The target was a helix-turn-helix transcriptional regulator from Bacillaceae.

Target sequence: MYILMQYRKNERLIKLRKEKGLTQKNLADALNMNQSMISCVETGKKEFGKENKVKVANYFGVTVEYLFYERYMNETA

Starting nanobody, numbered sequentially along its chain: QVQLVESGGGLVQPGGSLRLSCAASGSIFSINVMGWYRQAPGKQRELVAHITSDGNTVYADSVKGRFTISRDNAKNTVYLQMNSLKPEDTAVYYCNEWGPPLYYSGPGPYRGVDSWGQGTQVTVSS

The two are predicted to dock like this:
């Protein structure tokens, strides 16, 4: 049984998307991805695979580390 | 320095057409997303359209079917063809370019291109 991870939002992804004025559907279309996948990743219910992490990070002009990994490193303290 | 120069704005009657152009310099245009945003008086800037480096397009719902974005990588230029213009399309239209960094410059949230033009006025009124 899996625990819901909705409290582990990817707030960096959400912020970048909103700064560009994009809906989740807009972002999905830009990346040729499913809108429900964008929603699930933003809420923390799913993760992108490695190749898609690179694709999304490059689209926004940030590092994969910044968008998907550094947010966990800053959670302690 | 990245420079974006918009042109093609003006005054047009409802139902008319305009074509906006944005010429880019100082960046690797072909790997970047090119977009058009607009801002009407008293409103926040909103997305109009953008086109990715591999040609995927996104349109705001309010402009779908009326506006077409395209890019010419050989000329480092993005275009916005605006047809069936309405008074609510009146705004300053801004070109935006964003994309990955040219080289790694250390840890941090963003080190790529994210540049804006000066804007071009589009006015739709009778």
């Amino acid at each position: 049984m899996y625990i819901l991870m909705q409290y582990r939002k990817n707030e960096r992804l959400i912020k970048l998307r909103k700064e560009k004025g994009l809906t989740q559907k807009n972002l999905a279309d830009a990346l040729n991805m499913n809108q429900s996948m964008i929603s699930c990743v933003e809420t923390g219910k799913k993760e992108f695979g490695k190749e898609n992490k690179v694709k999304v990070a490059n689209y926004f002009g940030v590092t994969v580390e910044y968008l998907f990994y550094e947010r966990y490193m800053n959670e302690t303290a | 320095q990245v420079q974006l120069v918009e042109s093609g704005g003006g005054l047009v009657q409802p139902g008319g057409s305009l074509r906006l152009s944005c010429a880019a310099s100082g960046s690797i245009f072909s790997i970047n997303v090119m977009g058009w945003y607009r801002q009407a008086p008293g409103k926040q800037r909103e997305l109009v359209a953008h086109i990715t480096s591999d040609g995927n397009t996104v349109y705001a719902d309010s402009v779908k079917g009326r506006f077409t974005i395209s890019r010419d990588n050989a000329k480092n230029t993005v275009y916005l063809q605006m047809n069936s213009l309405k008074p609510e399309d009146t705004a300053v239209y801004y070109c935006n370019e964003w994309g990955p960094p040219l080289y790694y410059s250390g840890p941090g949230p963003y080190r790529g291109v994210d540049s804006w033009g000066q804007g071009t006025q589009v006015t739709v009124s009778s």

All structures and effects on binding were computed predictions, and none was measured.

## Step 1: CDR3 positions 101 and 113

Introduced into the starting design, P101->Y + V113->I boosted predicted binding. Binder P101 had only grazed target G61, and neither Y101 nor either residue at 113 made a steady contact. The contacts therefore did not explain the gain, and neither mutation could be credited alone. Both were carried forward.

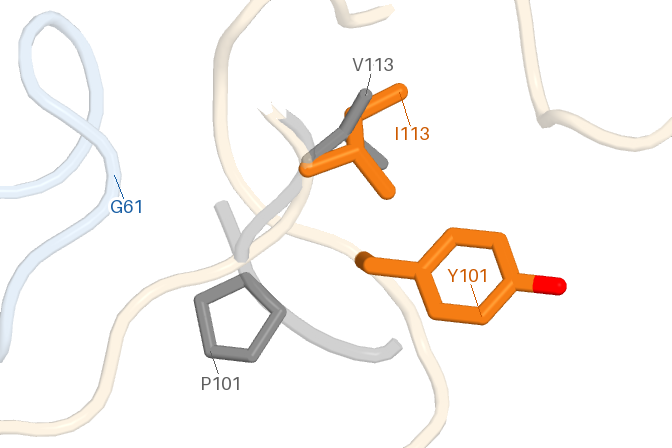
P101->Y + V113->I near target G61, with old side chains in gray, new ones in orange and target residues in blue. Here and below, any dashes link polar atoms that lie close in one sampled model; some don't hold up in repeat predictions, and the text doesn't count them.

## Step 2: CDR2 position 52

In a word, the prediction for T52->M was worse. Methionine lay against target A30 and Y59 as threonine had, but nearby binder N56 stopped packing against A30 and gained a hydrogen bond to the target D29 backbone. The longer side chain may have displaced this neighbour. T52 was retained.

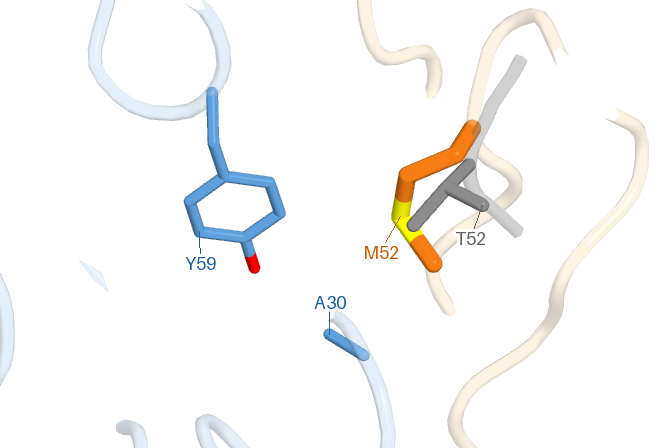
T52->M with target A30 and Y59.

## Step 3: CDR2 position 54

D54->S had essentially no effect on predicted binding. Neither residue made steady contact with the target, so the negative charge appeared to matter little here. The mutation was not kept.

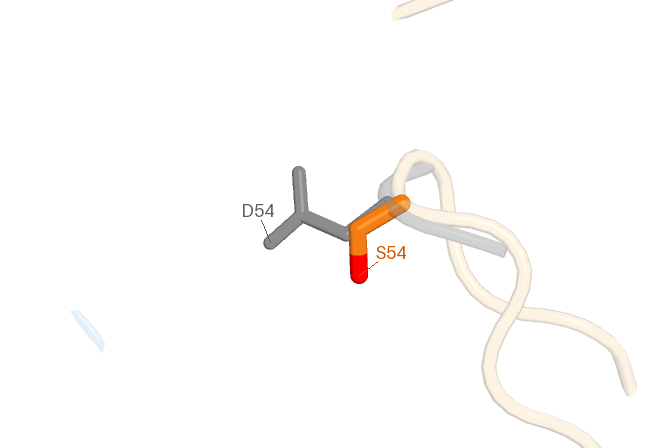
D54->S, with no target residue close enough to be drawn.

## Step 4: CDR1 position 33

With V33->L, modelled binding deteriorated sharply relative to the best design so far. Valine had rested against target Y59, whereas the leucine variant could not be placed confidently on the target. Leucine is also hydrophobic but reaches farther, which suggested limited room beside the tyrosine ring. It was discarded.

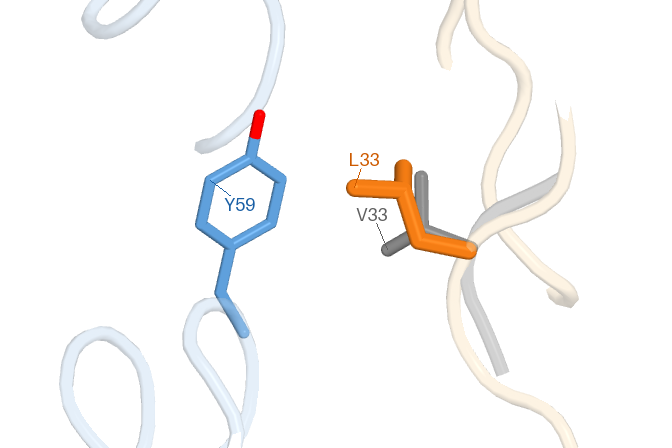
V33->L laid onto the earlier design's pose, with target Y59.

## Step 5: CDR3 position 109

Predicted affinity was maintained following P109->A. The proline's contact with target Y66 gave way to a marginal one between alanine and target T63, while binder Y110 took up packing against Y66, perhaps compensating. P109 stayed in place.

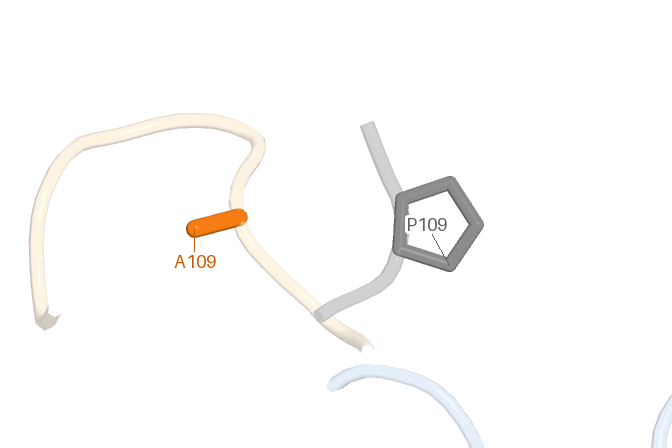
P109->A with the old binder laid onto the new pose and no target residue close enough to be drawn.

## Step 6: Positions 52 and 110

After T52->I + Y110->Q, the binder showed a loss in predicted affinity. In CDR3, glutamine preserved the tyrosine's contact with target T63. In CDR2, isoleucine kept target Y59 but lost A30, as did binder N56. The echo of step 2 suggested that larger residues at 52 disturbed this patch, although the two mutations were not separated. Neither was kept.

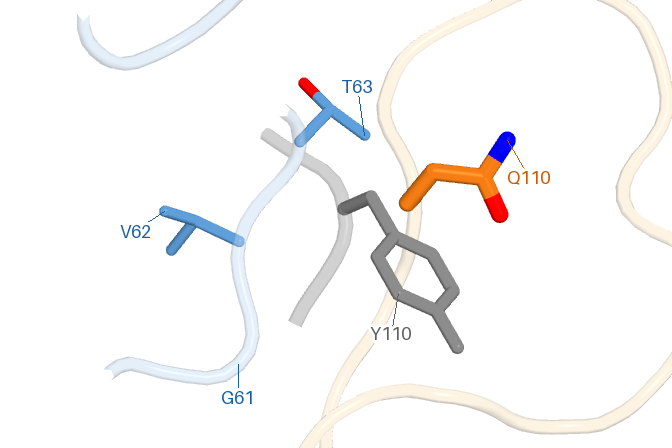
Y110->Q with target G61, V62 and T63.

## Step 7: CDR2 position 56

Swapped into the best design so far, N56->D severely impaired predicted binding. Asparagine had packed against target A30 and hydrogen-bonded to its backbone, and the variant had no reliable binding geometry. Aspartate has a similar shape but cannot donate a side-chain hydrogen bond, and its charge may also have been unfavourable near target D29. It was rejected.

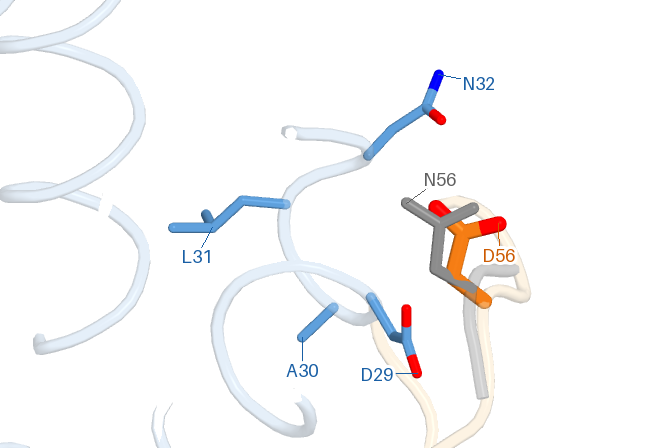
N56->D with target D29, A30, L31 and N32.

## Step 8: CDR2 position 56

The computed verdict on N56->V was worse. Valine still lay against target A30 but made no hydrogen bond, and binder T52 lost its contact with target Y59. Because this uncharged replacement also cost binding in the model, the asparagine amide itself appeared to matter. N56 was retained.

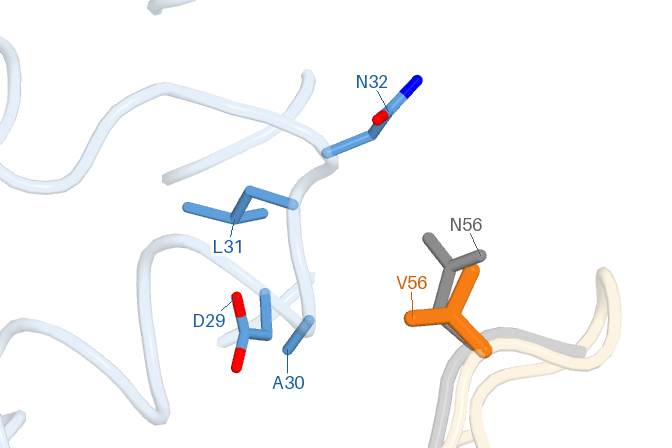
N56->V with target D29, A30, L31 and N32.

## Step 9: CDR3 position 98

W98->E greatly weakened predicted binding. Tryptophan had packed against target K20, Y59 and F60 and hydrogen-bonded to the Y59 backbone. With glutamate, no dependable complex emerged. A small charged group probably could not replace the broad indole surface and its hydrogen-bond donor, even near a lysine. The mutation was dropped.

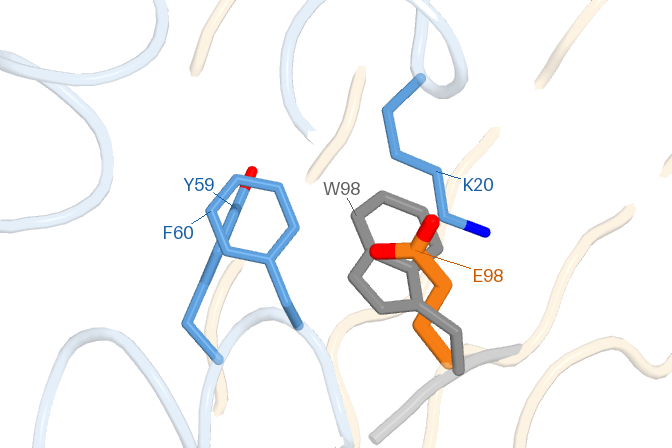
W98->E laid onto the earlier design's pose, with target K20, Y59 and F60.

## Step 10: CDR3 positions 98 and 110

For W98->M + Y110->T, modelled binding deteriorated markedly. The binder's placement became uncertain, so nothing could be confirmed in place of the W98 contacts or the packing of Y110 against target T63. Methionine is hydrophobic but has neither a ring nor a side-chain donor, making the loss of tryptophan a plausible cause, though not an isolated one. Both mutations were discarded.

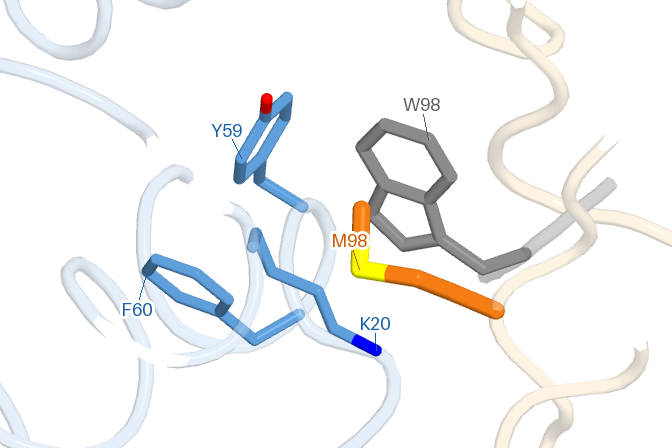
W98->M with target K20, Y59 and F60.

## Step 11: CDR3 positions 96 and 110

Predicted affinity decreased following N96->T + Y110->F. Threonine lost the light contact that N96 had made with target K20. Phenylalanine only skimmed target G61, V62 and T63, where tyrosine had packed against T63. A new contact between binder R111 and target V62 apparently did not offset this loosening at both positions, and the pair was not kept.

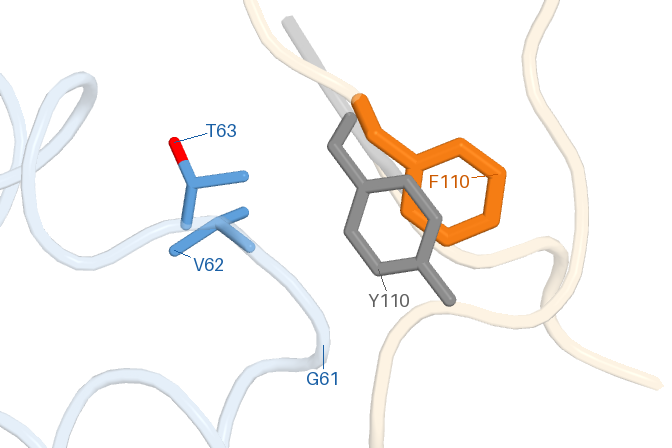
Y110->F with target G61, V62 and T63.

## Step 12: CDR2 positions 56 and 57

N56->E + T57->D left the binder with lower predicted affinity than the best design so far. Glutamate packed against target A30 without the backbone hydrogen bond, D57 lost the threonine's faint contact with target D29, and binder T52 no longer packed against target Y59. The missing amide donor again offered an explanation, possibly compounded by acidic groups near D29. Neither mutation was adopted.

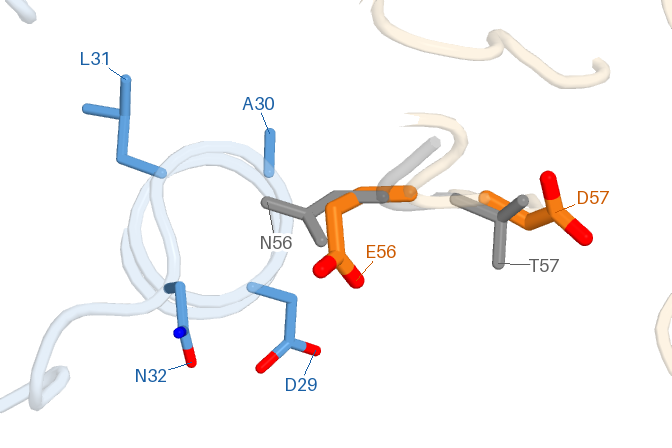
N56->E + T57->D with target D29, A30, L31 and N32.

## Step 13: Positions 59 and 109

Y59->R + P109->I in the binder did not appreciably alter predicted binding. At CDR2 position 59, arginine brushed target N26 much as tyrosine had. In CDR3, isoleucine traded the proline's packing against target Y66 for a slight contact with T63. Both positions appeared tolerant, and the design was left unchanged.

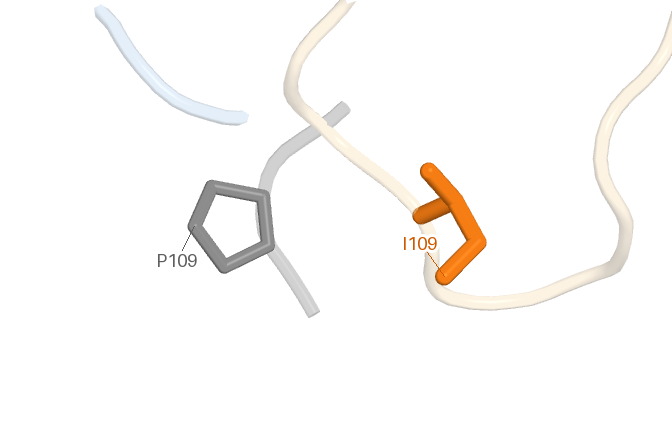
P109->I with the old binder laid onto the new pose and no target residue close enough to be drawn.

## Step 14: Positions 58 and 99

The prediction for V58->P + G99->E was far worse. In CDR2, V58 had packed against target N26 and A30, while G99 in CDR3 had lightly touched target N58 and G61. The variant gave no trustworthy pose. Proline may have distorted the binder's backbone, or glutamate may have crowded the space beside W98, but the effects could not be separated. Both were rejected.

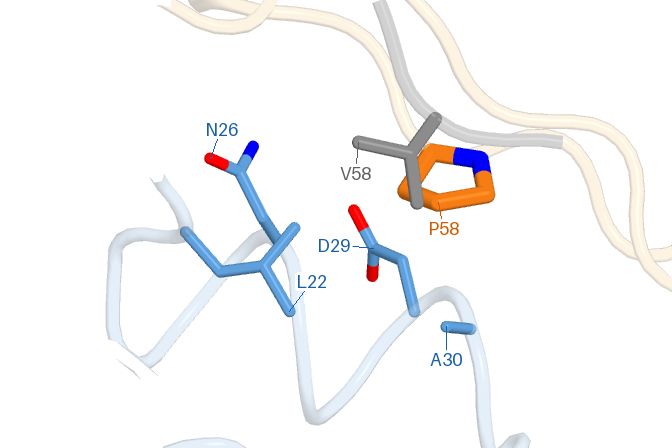
V58->P with target L22, N26, D29 and A30.

## Step 15: Positions 59 and 100

Y59->S + P100->K in the binder had little effect on modelled binding. Serine kept the marginal contact with target N26. In CDR3, lysine gave up the proline's packing against target N58 and just reached G61. Neither original side chain seemed essential, and the mutations were not carried forward.

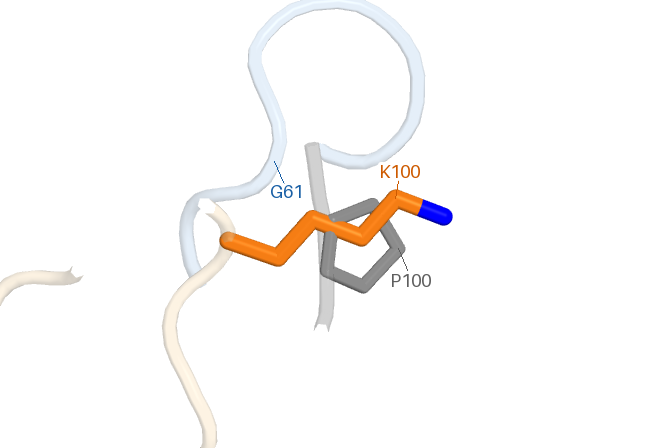
P100->K with the old binder laid onto the new pose, showing target G61.

## Step 16: CDR1 position 33

With V33->T, predicted binding improved on the best design so far. Threonine touched target Y59 more lightly than valine had, so the contacts did not account for the gain. Unlike leucine, it preserved valine's compact, branched shape, and its hydroxyl may have suited a partly exposed site. T33 was carried forward.

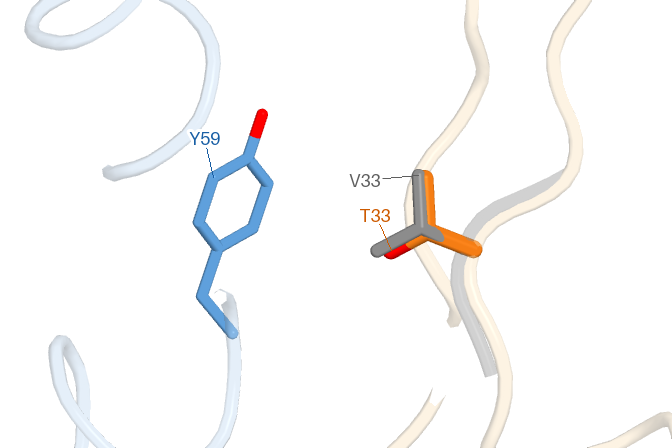
V33->T with target Y59.

## Step 17: CDR3 position 110

Predicted affinity increased following Y110->K. In the design carrying T33, Y110 had formed a backbone-to-backbone hydrogen bond with target T63. Lysine packed against T63 instead, and binder R111 gained both packing and a hydrogen bond with target Y66. The benefit may thus have come from repositioning the neighbouring arginine. K110 was kept.

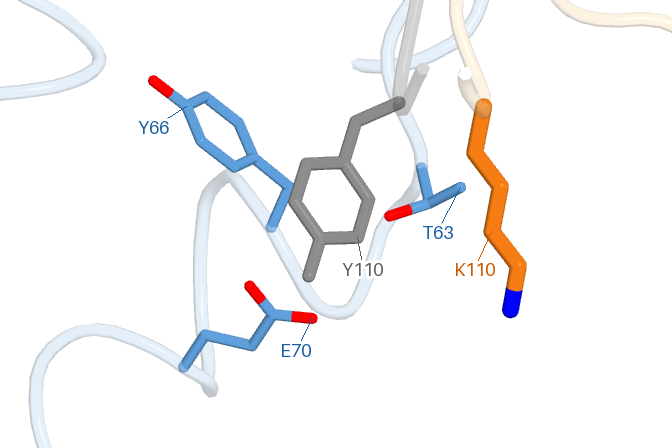
Y110->K with target T63, Y66 and E70.

## Step 18: Positions 59 and 114

After Y59->L + D114->Y, the binder showed a large loss in predicted affinity. Binder Y59 had made only glancing contact with target N26, but D114 in CDR3 had formed a salt bridge with target K20. The variant could not be positioned with confidence. Since position 59 had tolerated arginine and serine in other pairs, replacing the acid with a bulky neutral ring was the likelier cause. Neither mutation was kept.

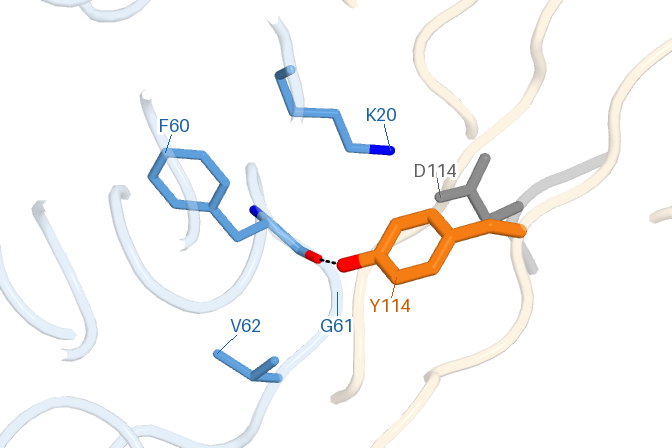
D114->Y with target K20, F60, G61 and V62.

## Step 19: CDR3 positions 96 and 98

Placed in the best design so far, N96->K + W98->I strongly impaired predicted binding. N96 had by then formed a hydrogen bond with target K20, while W98 packed against K20 and Y59 and bonded to the Y59 backbone. The variant had no well-defined complex. Lysine may have repelled K20, and isoleucine lacked the indole's surface and donor, so either could have been responsible. Both were discarded.

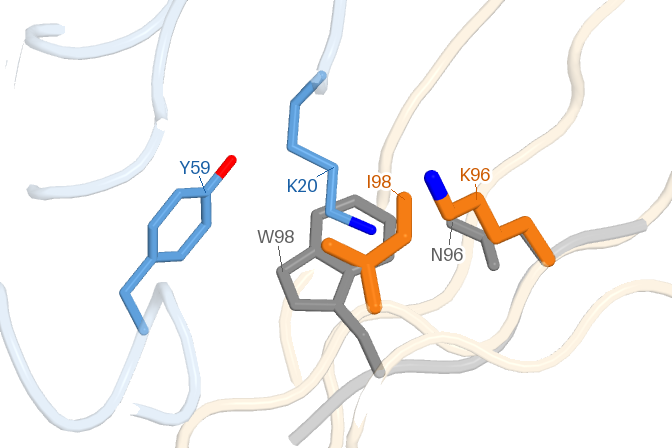
N96->K + W98->I laid onto the earlier design's pose, with target K20 and Y59.

## Final design and target preferences

The best design overall came from step 17 and carried V33->T + P101->Y + Y110->K + V113->I. Its predicted binding was far better than that of the starting design, and its interface was modelled with confidence.

Final sequence: QVQLVESGGGLVQPGGSLRLSCAASGSIFSINTMGWYRQAPGKQRELVAHITSDGNTVYADSVKGRFTISRDNAKNTVYLQMNSLKPEDTAVYYCNEWGPYLYYSGPGPKRGIDSWGQGTQVTVSS

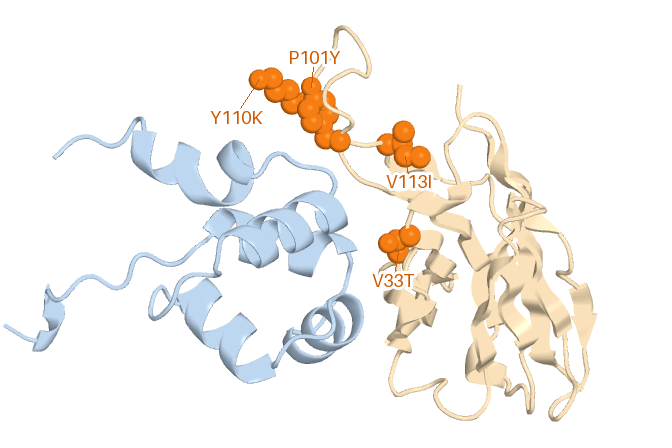
The final complex, with the target in pale blue, the binder in pale orange and side chains that differ from the start as orange spheres.

The predictions favoured a binder that surrounded the target's helical residues K20 and Y59. Tryptophan at binder position 98 spanned both, and every variant lacking it fared far worse. Target K20 also drew a salt bridge from D114, a hydrogen bond from N96 and a backbone hydrogen bond from framework Y37, while target Y59 hydrogen-bonded with H50. Binder Y37 and H50 were never varied. Beside target Y59, position 33 favoured a compact side chain, with threonine ahead of valine.

Around target A30, the predictions favoured a small threonine at 52 and the hydrogen-bonding asparagine at 56, with V58 packing alongside. The target's G61–T63 loop and adjacent Y66 were met by CDR3. Binder Y101, Y103 and K110 lay against T63, G112 paired with the G61 backbone, and R111 engaged V62 and Y66. Lysine was preferred to tyrosine at 110, whereas binder positions 54, 59, 100 and 109 appeared permissive.

The predictions argued against extra bulk at 33 or 52, any loss of W98, and replacement of N56, particularly by aspartate. On the weaker evidence of paired mutations, they also disfavoured proline at 58, glutamate at 99, and removing the polar and acidic partners of target K20 at 96 and 114.